User: What chemical problem does this site on a helix-turn-helix transcriptional regulator from Parasutterella pose for an antibody Fv?
Target: MSELNNDTTNIGAGKAAPICGVEGYLTKGSLCAFLGGKEKPLGKSTINDWMKERGFPRPIRLSQTLKLWRVSEVVQWVEAQASANDDYLEEAK
Starting Fv: VH: EVQLVQSGAEVKKPGESLKISCKGSGYSFTSHSIGWVRQMPGKGLEWMGIIYPDDSDTRYSPSFQGQVTISADKSISTAYLQWSSLKASDTAMYYCARDMGIANTYYFWGQGTLVTVSS VL: DIQMTQSPSSLSASVGDRVTITCRASQSDNIYVNWYQQKPGKAPKLLIYANAYRASGVPSRFSGSGSGTDFTLTISSLQPEDFATYYCQQEWDTPVTFGQGTKVEVK

Structure prediction before any mutation:
Amino acid sequence: MSELNNDTTNIGAGKAAPICGVEGYLTKGSLCAFLGGKEKPLGKSTINDWMKERGFPRPIRLSQTLKLWRVSEVVQWVEAQASANDDYLEEAK
Amino acid sequence: EVQLVQSGAEVKKPGESLKISCKGSGYSFTSHSIGWVRQMPGKGLEWMGIIYPDDSDTRYSPSFQGQVTISADKSISTAYLQWSSLKASDTAMYYCARDMGIANTYYFWGQGTLVTVSS
Amino acid sequence: DIQMTQSPSSLSASVGDRVTITCRASQSDNIYVNWYQQKPGKAPKLLIYANAYRASGVPSRFSGSGSGTDFTLTISSLQPEDFATYYCQQEWDTPVTFGQGTKVEVK
């Protein structure tokens, strides 16, 4: 998927959400690069830990061998973590 | 609330050393990277480099490699930018910024440190 | 390195105008672009991240779009507080690079 545009929603709320138009998708590898940067990608085991322990979005299966994360779900989760840090560092304990 | 508080303005002469600071609070300091951005008077934004405080991994823009040192002391949640020998051309505003959890996406910014280098 | 070329470098506009600023990347990799607003004497403020997502508290009149090498920031109806300088920034690769800026001035 080469296009990520026009995903504008959640006016006034400050949270990212899917809107009409093209949804972006990330493989696990490109997800790790998206979060940590191309030269220092986030560890794949960190993604696994986050899915298990911190409510990180689970991938969708497009085929038996292809799993993708929706960009809109990833950014929504990231923004929610920033808001949670304002009030409490960890609520899941 | 996440905050980045930078050290105060500096007036220096060419050849002097300088180390400016950026103290982070309201978050786990080692969970995010800190980038440094220069803005020369009347000019645009220039990315200087980034540090990952957890392991002190540091990357520089080619334009700044060898010109400055970026470092951090995670025990006091502080990142640093330093020069061993300032030049008049180092006169600029310097910002630190923290990512939002997406690579190189700077949602949180320090207030800036004005560095003036003149004879 | 990915170079970001903004246009125009400056523009004059009136309150209520639709303003469009473009940014072109020198490479067509799967890059993501952020947009920042900066007012004199202030730190930059993130407006749009990952091409199209508004940062918390950013008014809905700001929108971002684009893919490939061409990216656009649009202000649907310019307000008095929107006179500022705007920067695009690619977030995908190192070194991180900004466009040269677009100054939006009172007509």

Reply: Greasy helical surfaces sit beside a loop of alternating charges, so a binder must cover nonpolar side chains while accommodating lysines and glutamates. All structures and binding outcomes here are predictions from modelling, not measurements.

H: and L: mark the antibody's heavy and light chains, each numbered sequentially; unprefixed residues are the target's. The starting Fv is the baseline until a round improves on it.

User: What happens with H:D57R, H:R59Y, L:Y32E and L:Y49K?

Reply: The modelled interface deteriorates sharply. H:D57 and H:R59 give up salt bridges to K40 and E39, and L:E32 hardly reaches F34, which the tyrosine packed against. New salt bridges, L:K49 to E79 and H:D54 to K40, apparently cannot compensate.

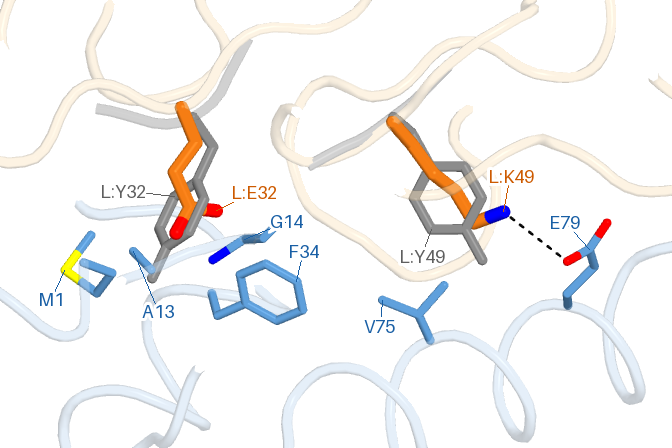
L:Y49K and L:Y32E near F34, V75 and E79, with the old binder overlaid on the new pose: old side chains gray, new ones orange, target residues blue. These views use one predicted model apiece and draw its polar contacts as dashes; a bond that most other predictions lack is treated as absent in the text.

User: And H:A103G with L:Y32L?

Reply: The modelled interface holds level, so the baseline stays. Glycine in CDR-H3 loses alanine's packing on G36 but keeps the backbone hydrogen bonds to F34 and L35, which need no side chain. Leucine still covers F34.

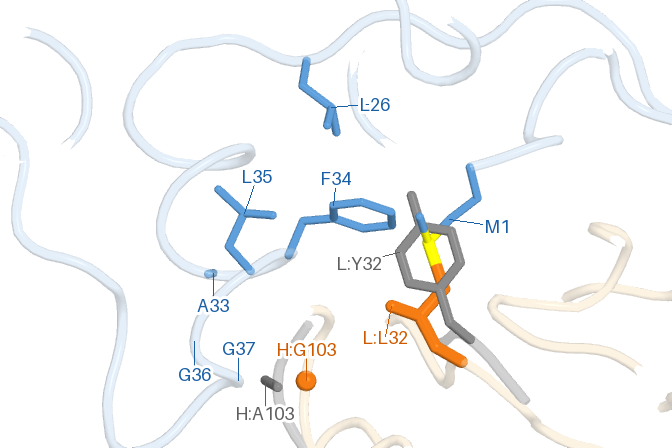
H:A103G and L:Y32L beside F34, L35 and G36.

User: What about H:D55G, L:A50I, L:A52E and L:S56I?

Reply: The modelled interface deteriorates badly, with no reliable pose. Glycine cannot make H:D55's salt bridge to K40, and isoleucine may crowd F34 where L:A50 sat, but neither explanation is isolated.

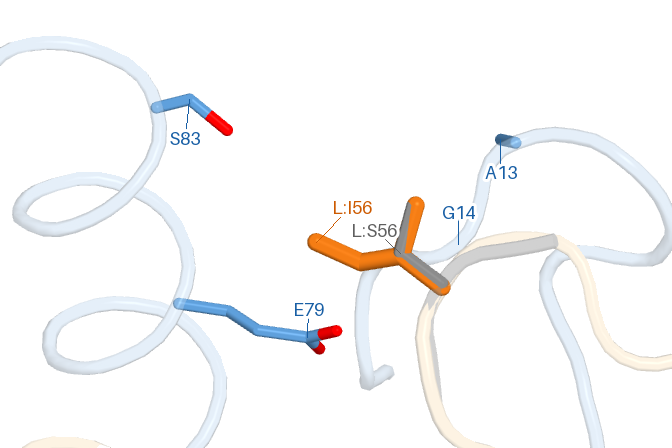
L:S56I near E79 and S83, overlaid on the earlier pose.

User: How do H:D57Q and L:A50M fare?

Reply: They bring a large deterioration of the modelled interface. Neutral glutamine forfeits the K40 salt bridge. Methionine still meets F34, but the pose shifts and contacts with G36, V71 and V75 are lost, perhaps because of its bulk.

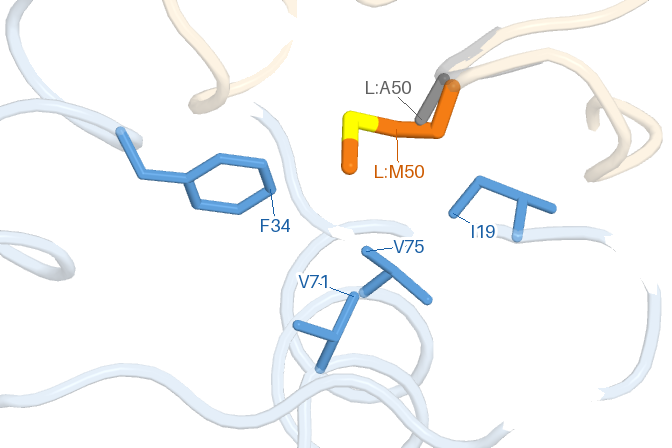
L:A50M near F34, V71 and V75, with the old binder overlaid on the new pose.

User: What about H:Y52I, L:N51T, L:R54K and L:A55M?

Reply: The modelled interface deteriorates. Isoleucine keeps contact with K40 and L:M55 gains packing on E79, but H:D57 stops packing on K40. An aromatic ring may support that lysine's long chain better.

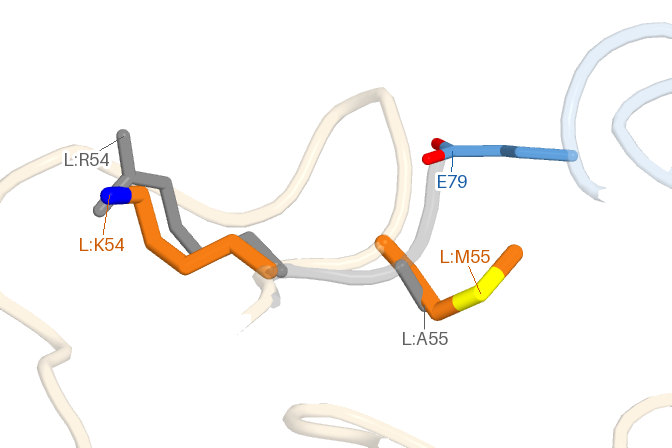
L:R54K and L:A55M near E79, with the old binder overlaid on the new pose.

User: And H:G101N with L:Y53R?

Reply: The modelled interface deteriorates severely, leaving no trustworthy pose. L:Y53 lay across V71, S72 and V75, a largely nonpolar patch that may suit arginine poorly. Asparagine could also strain CDR-H3 near L35 and V78.

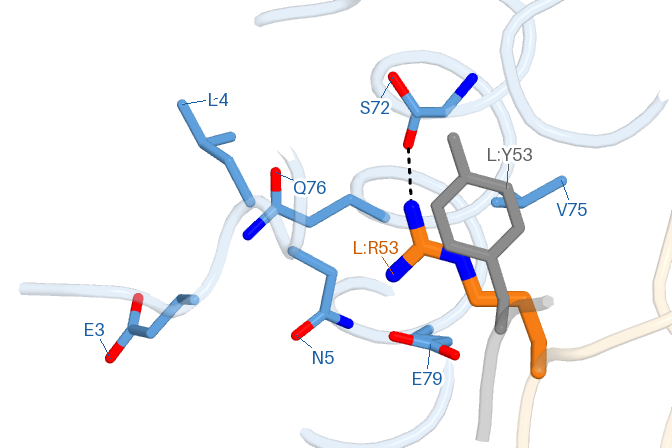
L:Y53R near S72, V75 and E79.

User: What do L:N51D and L:R54T do?

Reply: The modelled interface is essentially unchanged. Before and after, the first CDR-L2 position has no steady contact and the second only grazes E79.

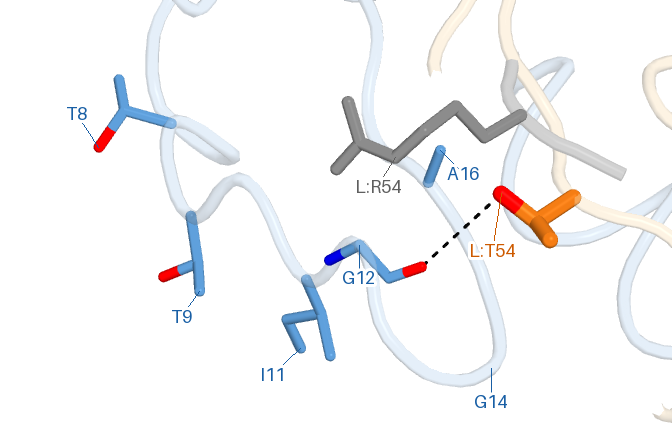
L:R54T near T8, T9 and I11.

User: What about H:Y52F, L:N30Y, L:Y53I and L:A55T?

Reply: Together they make the modelled interface deteriorate. H:F52 still packs on K40, but L:I53 trades V71 and S72 for V22 while keeping V75, and L:A50 leaves F34. Reduced coverage of these helices is a plausible cause.

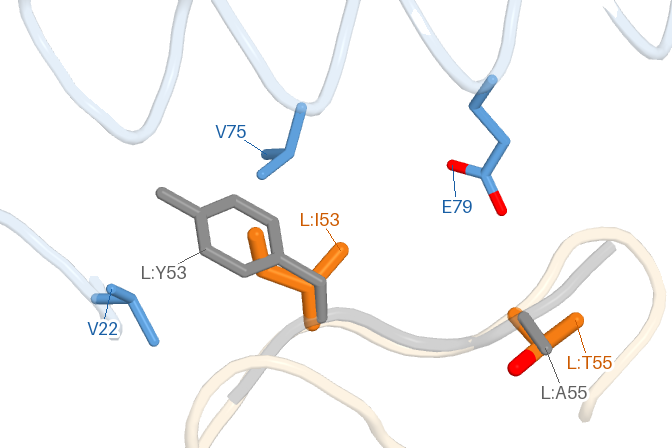
L:Y53I and L:A55T near V22, V75 and E79, with the old binder overlaid on the new pose.

User: And H:A103Y with L:A52Y?

Reply: The modelled interface deteriorates. H:Y103 keeps the backbone hydrogen bonds and reaches G37, and L:Y52 meets L4, while L:W92 loses A33. The contacts do not clearly explain the decline.

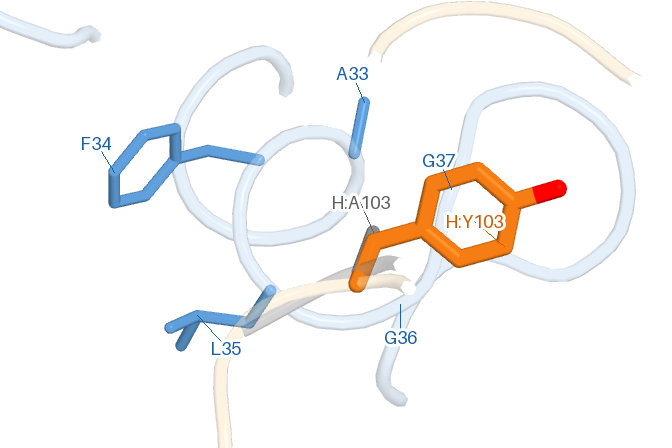
H:A103Y beside F34, L35, G36 and G37.

User: How about L:R54P and L:E91F?

Reply: The modelled interface improves, and this becomes the baseline. In CDR-L3, a glutamate that merely brushed F34 becomes a ring packed against it, while L:P54 stays peripheral. That aromatic pairing probably outweighs the contacts lost with V75 and E79, though it is not tested alone.

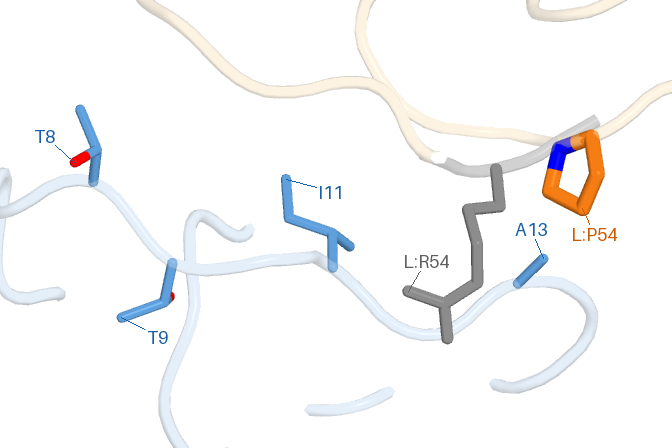
L:R54P near T8, T9 and I11.

User: What follows from H:H32Y, L:I31F, L:A52S and L:D93S?

Reply: The modelled interface improves, so all four carry forward. The salt bridges from L:D93 to K38 and H:R59 to E39 disappear, and L:F31 and L:S52 make no steady contact. However, H:Y32 edges toward Q81 and A82, H:R98 hydrogen-bonds to A82's backbone, and H:M100 regains E79. Better seating along this helix may explain the gain.

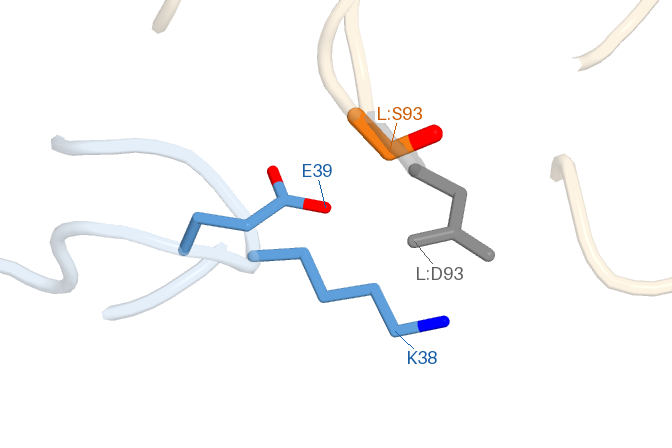
L:D93S beside K38 and E39.

User: And H:A103G with L:T94L?

Reply: No real change appears in the modelled interface, and neither is kept. Leucine adds packing on E39, glycine gives up packing on G36, and both retain their backbone hydrogen bonds.

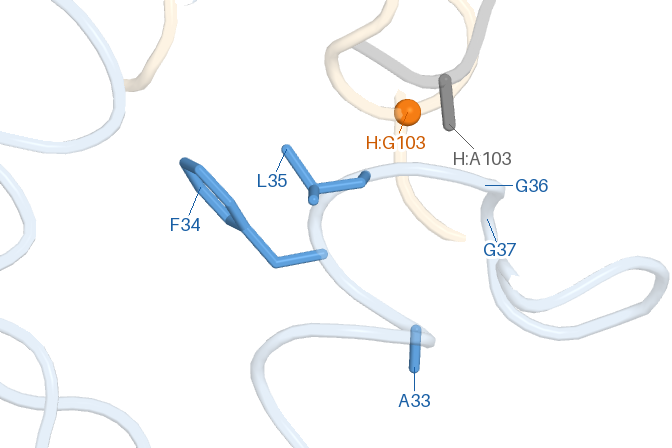
H:A103G beside F34, L35 and G36.

User: What about H:Y52H, H:I102V, L:Y32T and L:S56A?

Reply: The modelled interface deteriorates. The shorter H:V102 loses V75, and L:T32 leaves F34 for V22, probably thinning the nonpolar contact. H:H52 still meets K40, and L:A56 keeps the backbone bond to E79.

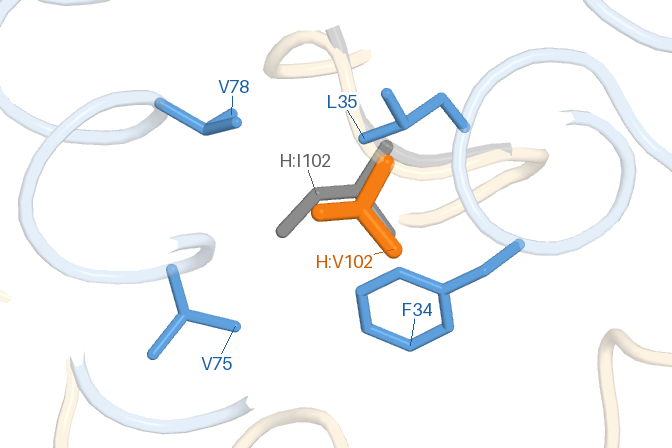
H:I102V near F34, V75 and V78.

User: How do H:A103I, H:F108Y, L:W92F and L:T94I do?

Reply: A steep deterioration leaves the modelled interface without a dependable pose. Branched isoleucine may obstruct H:A103's close approach to F34 and L35. The replaced L:W92 also packed on A33 and bonded to K38's backbone, so the cause is uncertain.

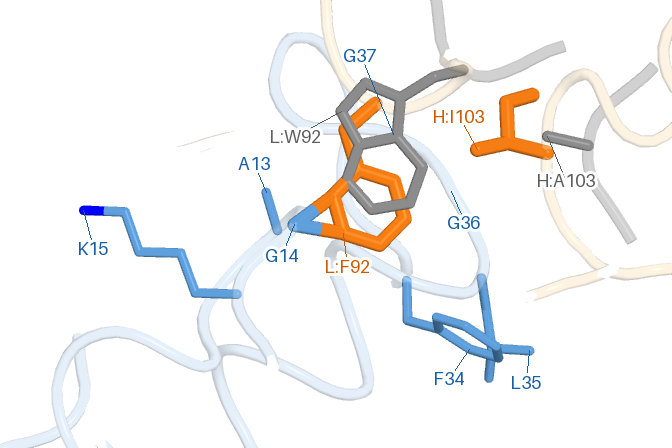
L:W92F and H:A103I near F34, L35 and G36.

User: And L:D29I with L:T94L?

Reply: This pair improves the modelled interface and joins the baseline. Leucine again adds packing on E39. L:I29 makes no steady contact, but as the pose shifts, L:F31 settles onto F34 and V71 while L:W92 leaves A33. L:T94L brought no net gain alongside H:A103G, so repositioning of CDR-L1 may matter here.

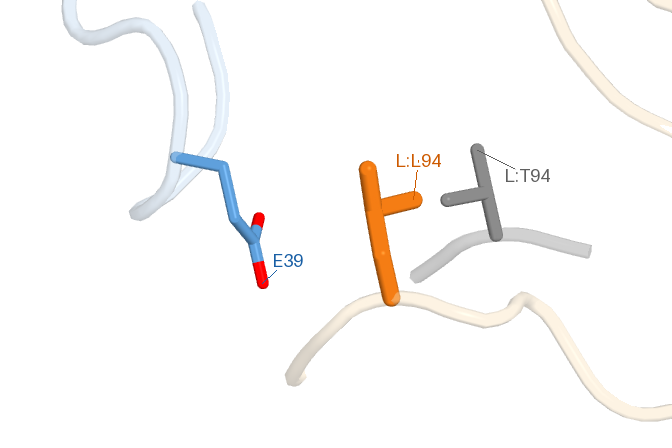
L:T94L beside E39.

User: What about H:I102V and L:S93I?

Reply: The modelled interface stays about even, so the baseline stands. Valine keeps F34 but loses V75 and V78, while L:I93 gains packing on K38. The two effects may cancel.

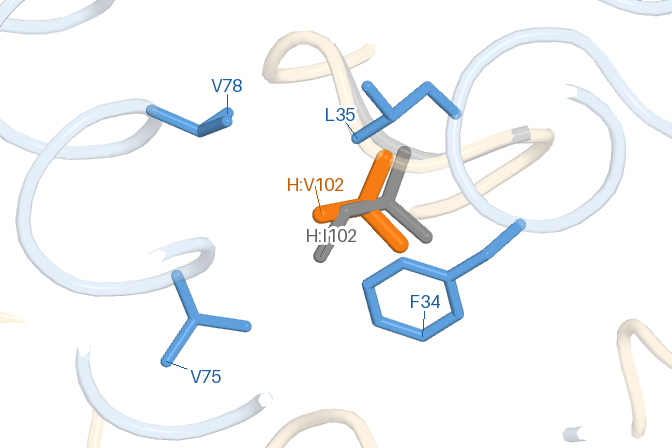
H:I102V near F34, V75 and V78.

User: And H:G26A, H:D57Y, H:I102F and H:Y107K?

Reply: The modelled interface deteriorates greatly, even though H:F102 adds L35 and H:A26 bonds to N85's backbone. H:Y57 cannot form the K40 salt bridge, and H:K107 exchanges tyrosine's hydrogen bond and packing around E79 and A82 for a salt bridge to E79. Either loss could contribute.

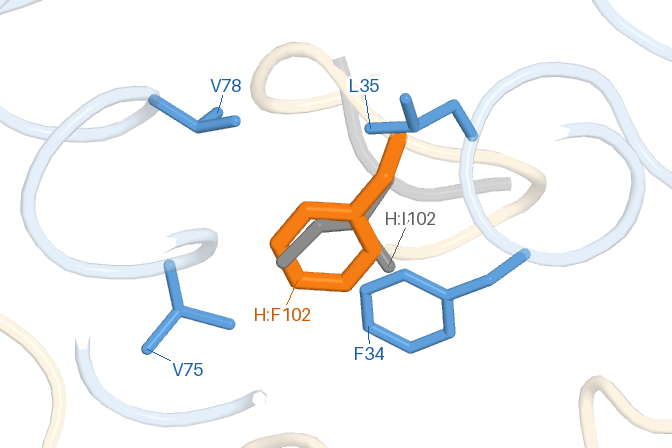
H:I102F near F34, L35, V75 and V78.

User: Which design comes out best, and what does this target want?

Reply: The best carries H:H32Y, L:D29I, L:I31F, L:A52S, L:R54P, L:E91F, L:D93S and L:T94L, and its modelled interface is confident and far better than the starting one.
Final Fv: VH: EVQLVQSGAEVKKPGESLKISCKGSGYSFTSYSIGWVRQMPGKGLEWMGIIYPDDSDTRYSPSFQGQVTISADKSISTAYLQWSSLKASDTAMYYCARDMGIANTYYFWGQGTLVTVSS VL: DIQMTQSPSSLSASVGDRVTITCRASQSINFYVNWYQQKPGKAPKLLIYANSYPASGVPSRFSGSGSGTDFTLTISSLQPEDFATYYCQQFWSLPVTFGQGTKVEVK

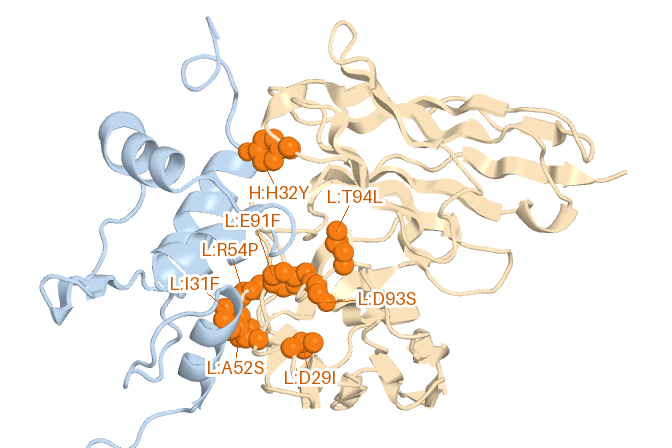
The final complex, with the target pale blue, the binder pale orange and the substituted side chains as orange spheres.

The predictions favor nonpolar cover for F34: rings at L:F31, L:Y32 and L:F91, though leucine is tolerated at L:32, plus a small L:A50. H:I102 spans F34, V75 and V78, and L:Y53 covers V71, S72 and V75. A small residue at H:103 suits the backbone pairing with F34 and L35.

At the polar edges, they favor H:D55, H:D57 and H:Y52 around K40, L:L94 against E39, and tyrosines at L:49 and H:107 beside E79. The salt bridges to K38 and E39 appear dispensable.

Most substitutions come in groups, so the cautions are inferences: avoid removing the acids facing K40, enlarging H:A103 or L:A50, replacing L:Y53, or swapping the tyrosines at E79 for lysines.